Client: The target is a pyridoxamine 5'-phosphate oxidase-related FMN-binding protein from Actinomycetes, possibly one domain of it.

Target sequence: MTEGERDRQLQVLDVDECYRLLATEQIGRLGVNAEHYPLIFPVNFALDGTTIVIRTDTGTKLSAADHANVTFEVDQIDRGTRAGWSVLVRGLAEEVTAEHRAELVERTRASGVEPWAPGEHGHWMRLIPQQISGRRIVPGRLPPAFEPAAYP

Starting minibinder: DDKEEAILDLIRKMNKPDSEEEFIKVLKLIKKLKEKFKDDPDLQDYLERLKIWFLKEFERFLRR

A model of the two together, with the target as the first chain:
């Protein structure tokens, strides 16, 4: 085994580290099954404890996600070192509207998700994670053309 | 917060059970949390949905 092969390392992240990394970002990618395809949308998010709160500007994406199993992914890739991390969440999503219990509505709004684009506002979702997995590629020598695309 | 710590602990345990005993312990934990937080209807709903999902994972594990 050469030292170069040991320098590039793939770490499997535990749940606590996954949550720590999620807390450092404000945009993720929500995956839903809609229109005969798995569709992926960038969304603003924040953590409320173990729950992921998502804010989006469209009801169509939300109809596909409401009461549905969804995926949610956040990553950070440093192009210079060709290293980074990704966190994938599988969970159950539900829209929170004014018809829900007042305490849930207030807690959801208090999470602090702010849309980056102006305009309408808001649809709020809560995603309860069922599974969380994450991977990190530690800095070292990477093949010039390689990207960390093989996420679990 | 007691609720959030308990849910985080549940998520850790749900992530990689690798024996029937571990699956059963998680199901018992869900049952305990539903009783402990019976006055929180939103959490009741979420724990029930987690239980249903986890039972399917247990079935998949047993079919191996």

Consultant: Every structure and binding outcome here is a computed prediction, not a measurement.

Client: What do L8I, P41A and F54Y do to the binder? Its L8, in helix 1, rests on target Y19 and T50. In helix 3, P41 meets target R101, while F54 has no consistent partner.

Consultant: The modelled interaction gets stronger, and this mutant becomes the template. I8 adds target V15 and D16 to its contacts, A41 only grazes R101, and Y54 stays unengaged. Binder R12 also gains a salt bridge to target D14. Branched isoleucine may fit better, though the three replacements share the credit.

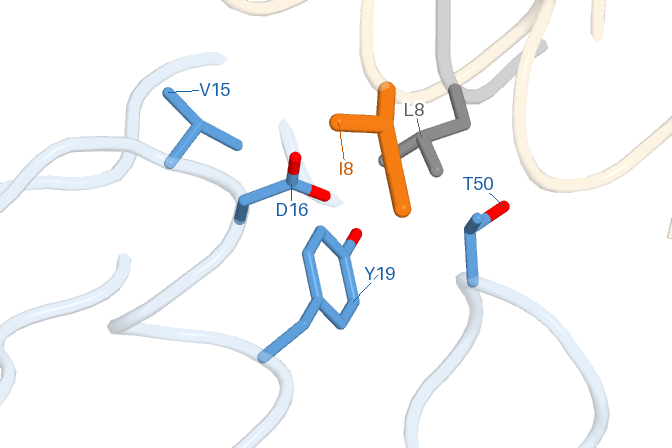
L8I beside target V15, D16, Y19 and T50, with the old side chain gray, the new one orange and target residues blue. Here and below, any dashes link polar atoms that lie close in one sampled model; only those that persist from model to model count as bonds in the text.

Client: What about R12Y, M14F and R49S? Binder R12 pairs with target D14 and D16, M14 brushes target Q130, and R49 pairs with target E94.

Consultant: They are expected to reduce affinity sharply, and no reliable pose emerges. Removing both arginines probably leaves two acidic patches without countercharges.

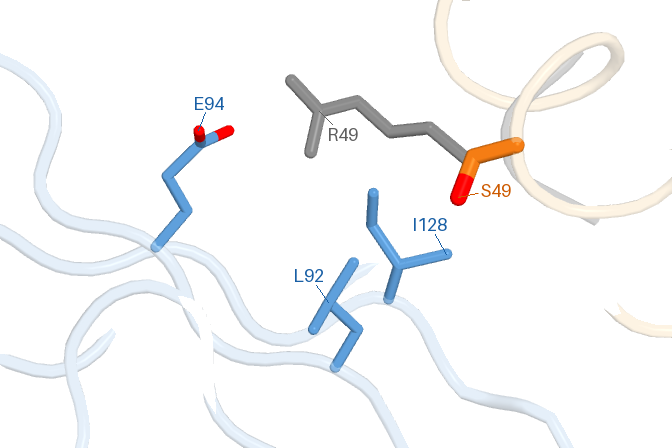
R49S, overlaid on the template's pose, near target L92, E94 and I128.

Client: And I11L with I30V? Binder I11 sits against target V15, Y19 and I132; I30, in helix 2, has no regular target contact.

Consultant: This mutant underperforms badly in silico, with no dependable placement. Both replacements are conservative, so the cause is unclear: the fit at 11 or the binder's own packing could be responsible.

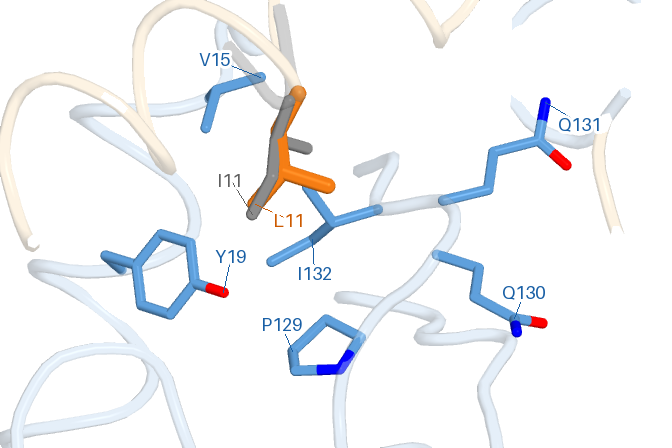
I11L among target V15, Y19, Q130 and I132.

Client: Next are I8L, N15Q and W53L. Binder I8 spans target V15, D16, Y19 and T50, N15 hydrogen-bonds to the target's I132 backbone, and W53 lies on target Q130 and Q131, hydrogen-bonding to Q130.

Consultant: The set is expected to hurt. Q15 adds a bond to the Q130 backbone, but L8 gives up V15 and D16, and L53 loses Q131 and the hydrogen bond. Binder R12 also lets go of target D14. These losses plausibly outweigh the gain.

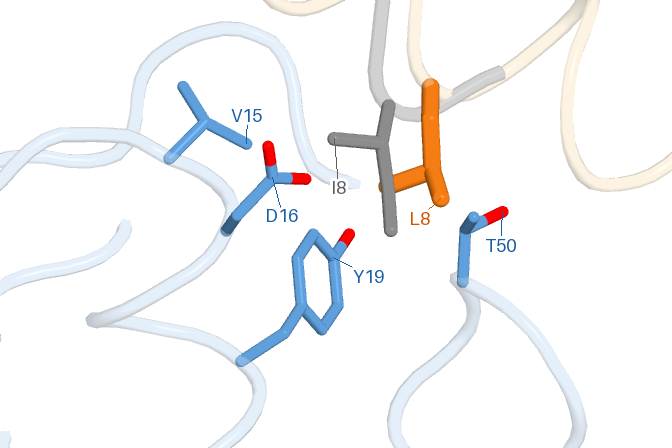
I8L with target V15, D16, Y19 and T50.

Client: How do R12K, R49K and W53M fare? The binder's arginines bridge to target D14, D16 and E94, and its tryptophan covers target Q130 and Q131.

Consultant: The modelled interaction gets weaker. K49 keeps E94, but K12 holds D16 without D14, and M53 shifts toward target G91 and L92, losing Q131 and the hydrogen bond. Arginine's broad charged head may span two aspartates better than lysine's tip.

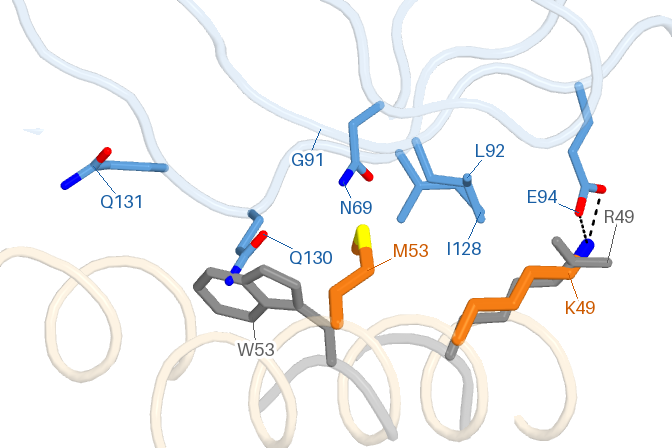
W53M and R49K near target L92, E94, Q130 and Q131.

Client: Take E4R, I8P and L50I. Binder E4 touches target G49, I8 lies by target V15 and Y19, and L50, in helix 3, rests on target I128 and Q130.

Consultant: They are predicted to diminish binding greatly, leaving the pose uncertain. Proline is a natural suspect, since it lacks the backbone NH that helix 1 needs.

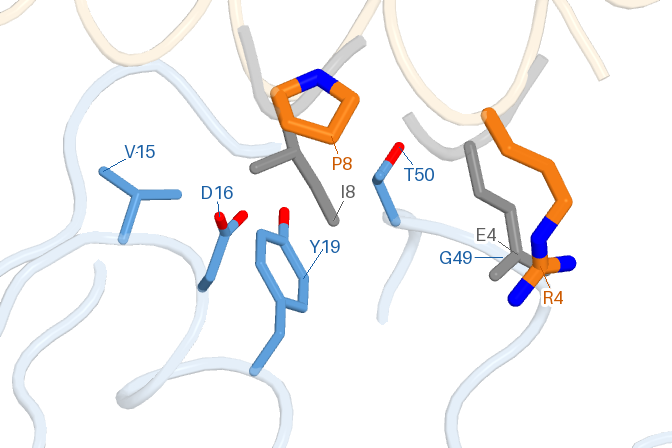
I8P and E4R beside target V15, Y19, G49 and T50.

Client: What of I11F, A41R and L50F? Binder I11 and L50 contact target I132 and I128 respectively, and A41 skims target R101.

Consultant: Expect them to hurt severely; the prediction finds no convincing complex. The rings may crowd their sites, and R41 would bring positive charge beside R101.

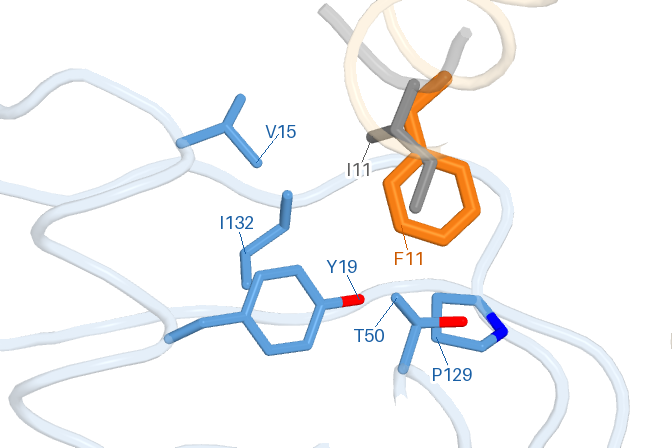
I11F among target V15, Y19, T50 and I132.

Client: Suppose we combine I8L, R12S and L50Y. Binder I8 and R12 both engage target V15 and D16, while L50 lies on target I128 and Q130.

Consultant: The modelled interaction gets much weaker, without a trustworthy pose. Serine cannot replace arginine's salt bridges, and tyrosine may be too bulky at 50.

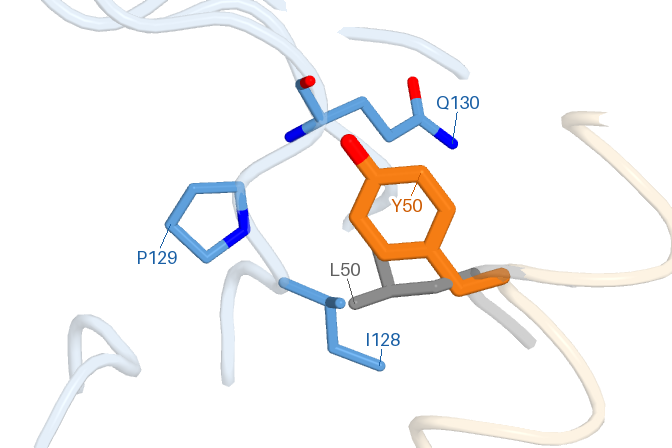
L50Y, superimposed on the template's pose, by target I128, P129 and Q130.

Client: How about R12Y with Y46T? Binder R12 bridges target D14 and D16, and Y46, in helix 3, leans on target T51 and I128.

Consultant: This pair underperforms in silico, and its placement is uncertain. Tyrosine removes the charge at 12, while threonine probably offers I128 too little nonpolar surface.

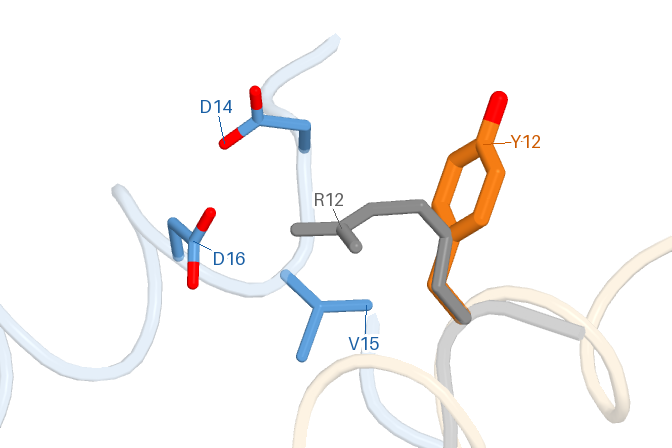
R12Y next to target D14, V15 and D16.

Client: And R12N, A41D and D42E? Binder R12 holds the target's aspartate pair and A41 grazes target R101. Binder D42 pairs with R101, touches target L104 and sits near the like-charged E103.

Consultant: A steep reduction in affinity is expected, with no credible pose. Neutral asparagine forfeits the salt bridges at 12, and extra acid near E103 could add repulsion.

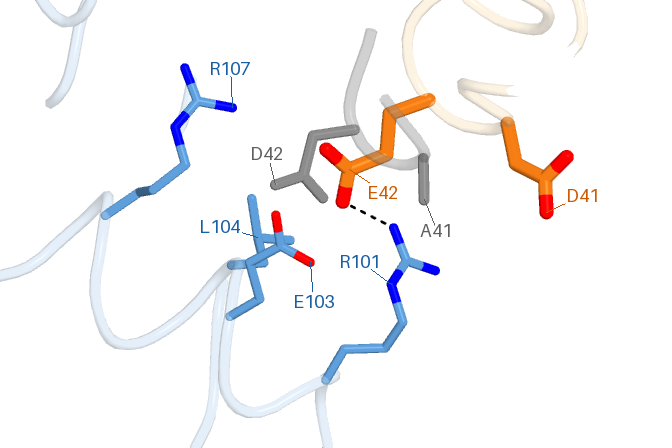
D42E and A41D near target R101, E103, L104 and R107.

Client: What happens with R12E, M14Y and L50Q? Binder R12 faces target D14 and D16, M14 skims target Q130, and L50 covers target I128.

Consultant: Binding is predicted to diminish drastically, and the binder finds no settled position. E12 would likely repel both aspartates, while Q50 puts a polar group into a greasy contact.

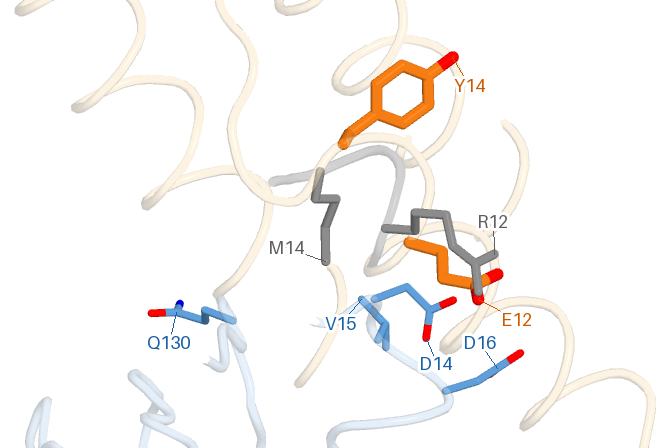
R12E and M14Y with target D14, V15, D16 and Q130.

Client: Consider E4L, I11E and N15G. Binder E4 meets target G49, I11 nestles against target V15, Y19 and I132, and N15 bonds to the I132 backbone.

Consultant: The mutant underperforms heavily in silico, lacking a reliable pose. Glutamate probably suits that hydrophobic patch poorly, and glycine removes a hydrogen-bonding side chain and may loosen the helix.

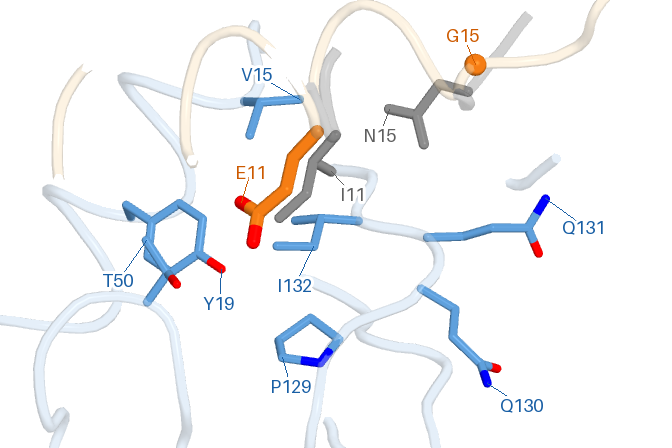
I11E and N15G, laid onto the template's pose, near target V15, Y19 and I132.

Client: What about I7V, E21Q and Y46I? Binder I7 touches target T50, E21 in helix 2 has no stable partner, and Y46 rests on target T51 and I128.

Consultant: They are expected to enhance affinity, so this mutant is now the template. V7 and I46 keep the same partners, and Q21 still has none. Compact nonpolar side chains may sit more comfortably, but the contacts don't explain the gain.

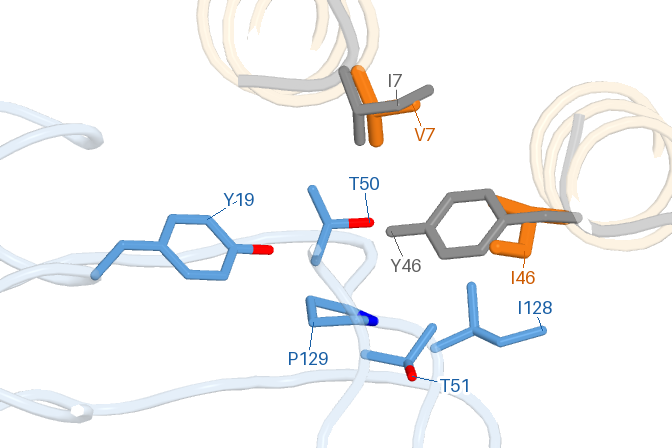
Y46I and I7V beside target T50, T51 and I128.

Client: Then E4A, R12Y and D42F? Binder E4 now touches target G49 and T50, R12 bridges target D14 and D16, and D42 bridges target R101 and R107.

Consultant: These are expected to hurt a great deal, and no firm pose remains. Losing charge pairs on both helices is the likely reason.

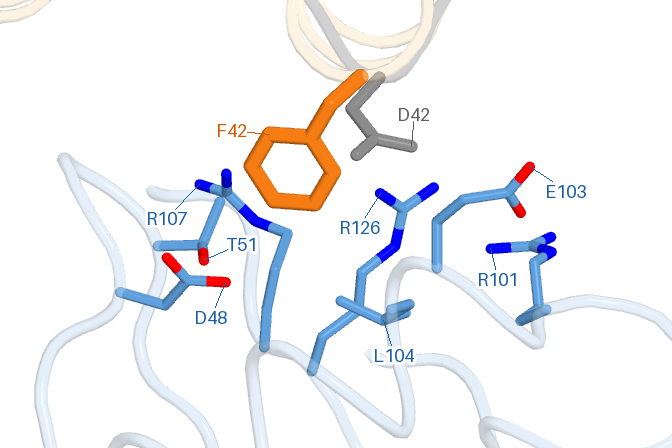
D42F near target R101, E103, L104 and R107.

Client: How do E4D and A41L compare? Binder E4 lies on the target's G49 and T50 loop, and A41 scarcely reaches target R101.

Consultant: The pair is predicted to boost binding and is carried into the template. D4 keeps both loop contacts, while L41 now packs against R101. Leucine plausibly covers the arginine's hydrocarbon stem, though D4 may contribute too.

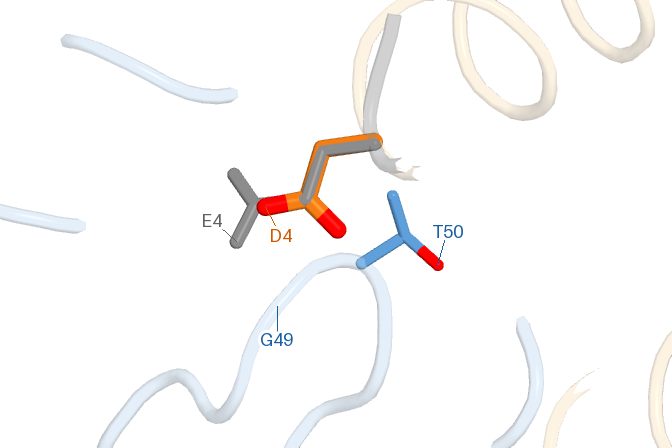
E4D beside target G49 and T50.

Client: What do M14N, R49K and E57S do? Binder M14 brushes target Q130, R49 lies on target L92 and I128 while pairing with E94, and E57, in helix 3, has no lasting contact.

Consultant: The modelled interaction gets far weaker. Yet K49 retains all three partners, N14 and S57 make no steady contacts, and binder I8 merely trades target D16 for T50. That doesn't explain so large a drop; methionine might be supporting the binder's fold.

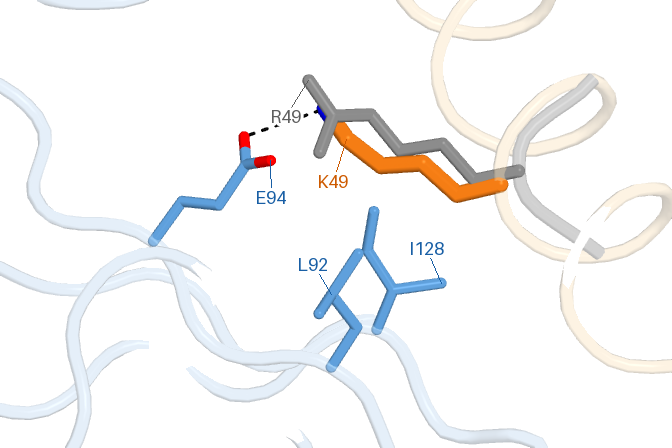
R49K with target L92, E94 and I128.

Client: And I11L with W53M? Binder I11 contacts target V15, Y19 and I132, and W53 covers target Q130 and Q131.

Consultant: This is expected to reduce affinity. L11 keeps Y19 but swaps V15 and I132 for Q130. M53 touches target L92 and makes a backbone hydrogen bond with Q130, but leaves Q131. Binder R12 also loses V15, suggesting that helix 1 sits less snugly.

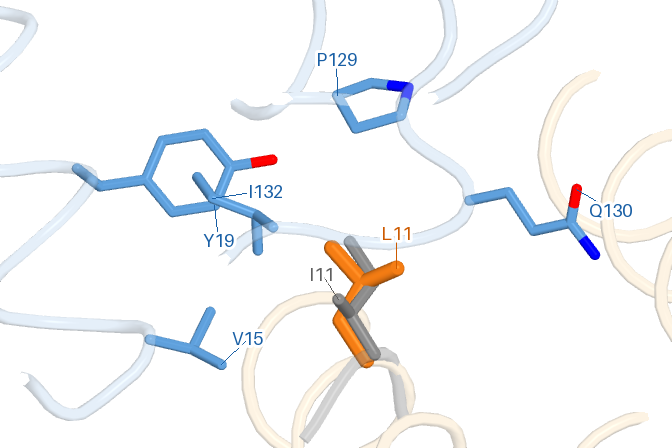
I11L near target V15, Y19, Q130 and I132.

Client: What about R12K, M14N and R49K together? Binder R12 pairs with target D14 and D16, M14 grazes target Q130, and R49 pairs with target E94.

Consultant: They are predicted to diminish binding severely, with no dependable pose. Both lysines appeared earlier in a mutant that kept its pose, so M14N may add to the damage, although the template has since changed.

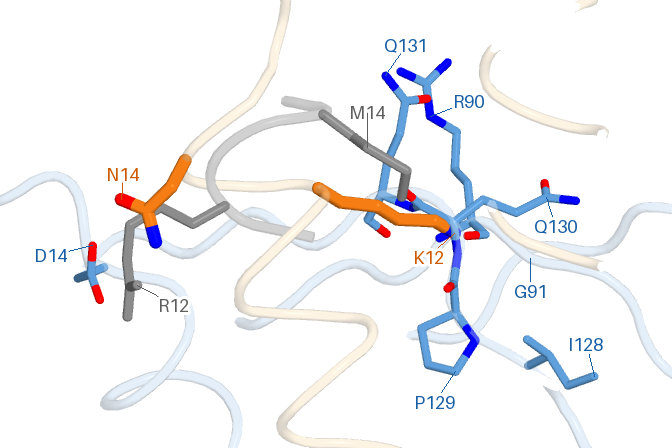
R12K and M14N, overlaid on the template's pose, with target D14, Q130 and Q131.

Client: How do I11L, L41A and W53M fare? Binder I11 touches target V15, Y19 and I132, L41 rests on target R101, and W53 lies over target Q130 and Q131.

Consultant: The mutant underperforms in silico. L11 keeps Y19 and I132 and adds Q130, but both it and binder R12 lose V15. A41 hardly reaches R101, and M53 again leaves Q131. Thinner packing at these sites is a plausible cause.

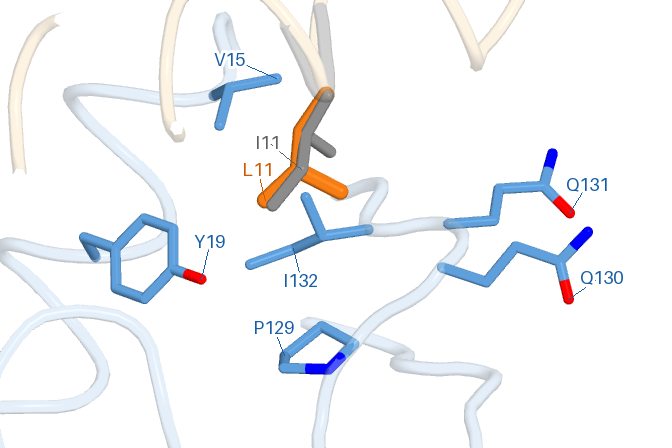
I11L among target V15, Y19, Q130 and I132.

Client: Which design comes out best overall?

Consultant: The template carrying E4D, I7V, L8I, E21Q, P41L, Y46I and F54Y. It far outperforms the start in silico, with a confidently predicted interface.

Its sequence: DDKDEAVIDLIRKMNKPDSEQEFIKVLKLIKKLKEKFKDDLDLQDILERLKIWYLKEFERFLRR

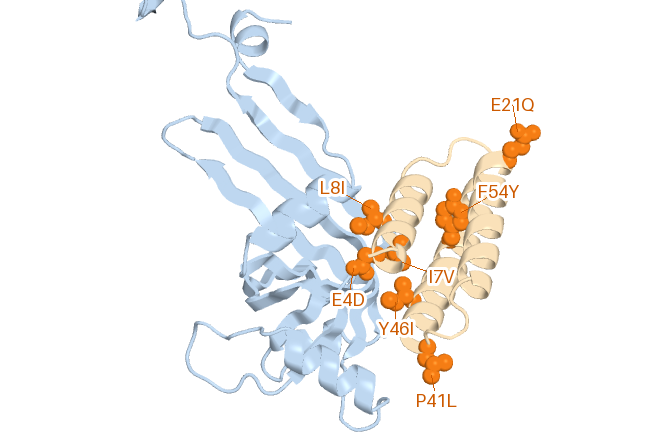
The whole final complex, target pale blue and binder pale orange, with side chains that differ from the start as orange spheres.

Client: So what does this target want from a binder?

Consultant: On binder helix 1, the predictions favor isoleucines at 8 and 11 against target V15 and Y19, arginine at 12 bridging target D14 and D16, and asparagine at 15 bonding to the target's I132 backbone. Compact D4 and V7 lie against target T50.

On helix 3, they favor leucine at 41 on target R101, aspartate at 42 pairing with target R101 and R107, and arginine at 49 pairing with target E94. Aliphatic I46 and L50 cover target I128, and tryptophan at 53 spans target Q130 and Q131.

They disfavor losing those charge pairs, proline within helix 1, aromatic or polar side chains at 11 and 50, and smaller ones at 53. Even conservative replacements of binder I11, R12 or R49 appear only in weaker predicted designs, as does any change to M14. Because replacements always come in groups, each single preference remains an inference.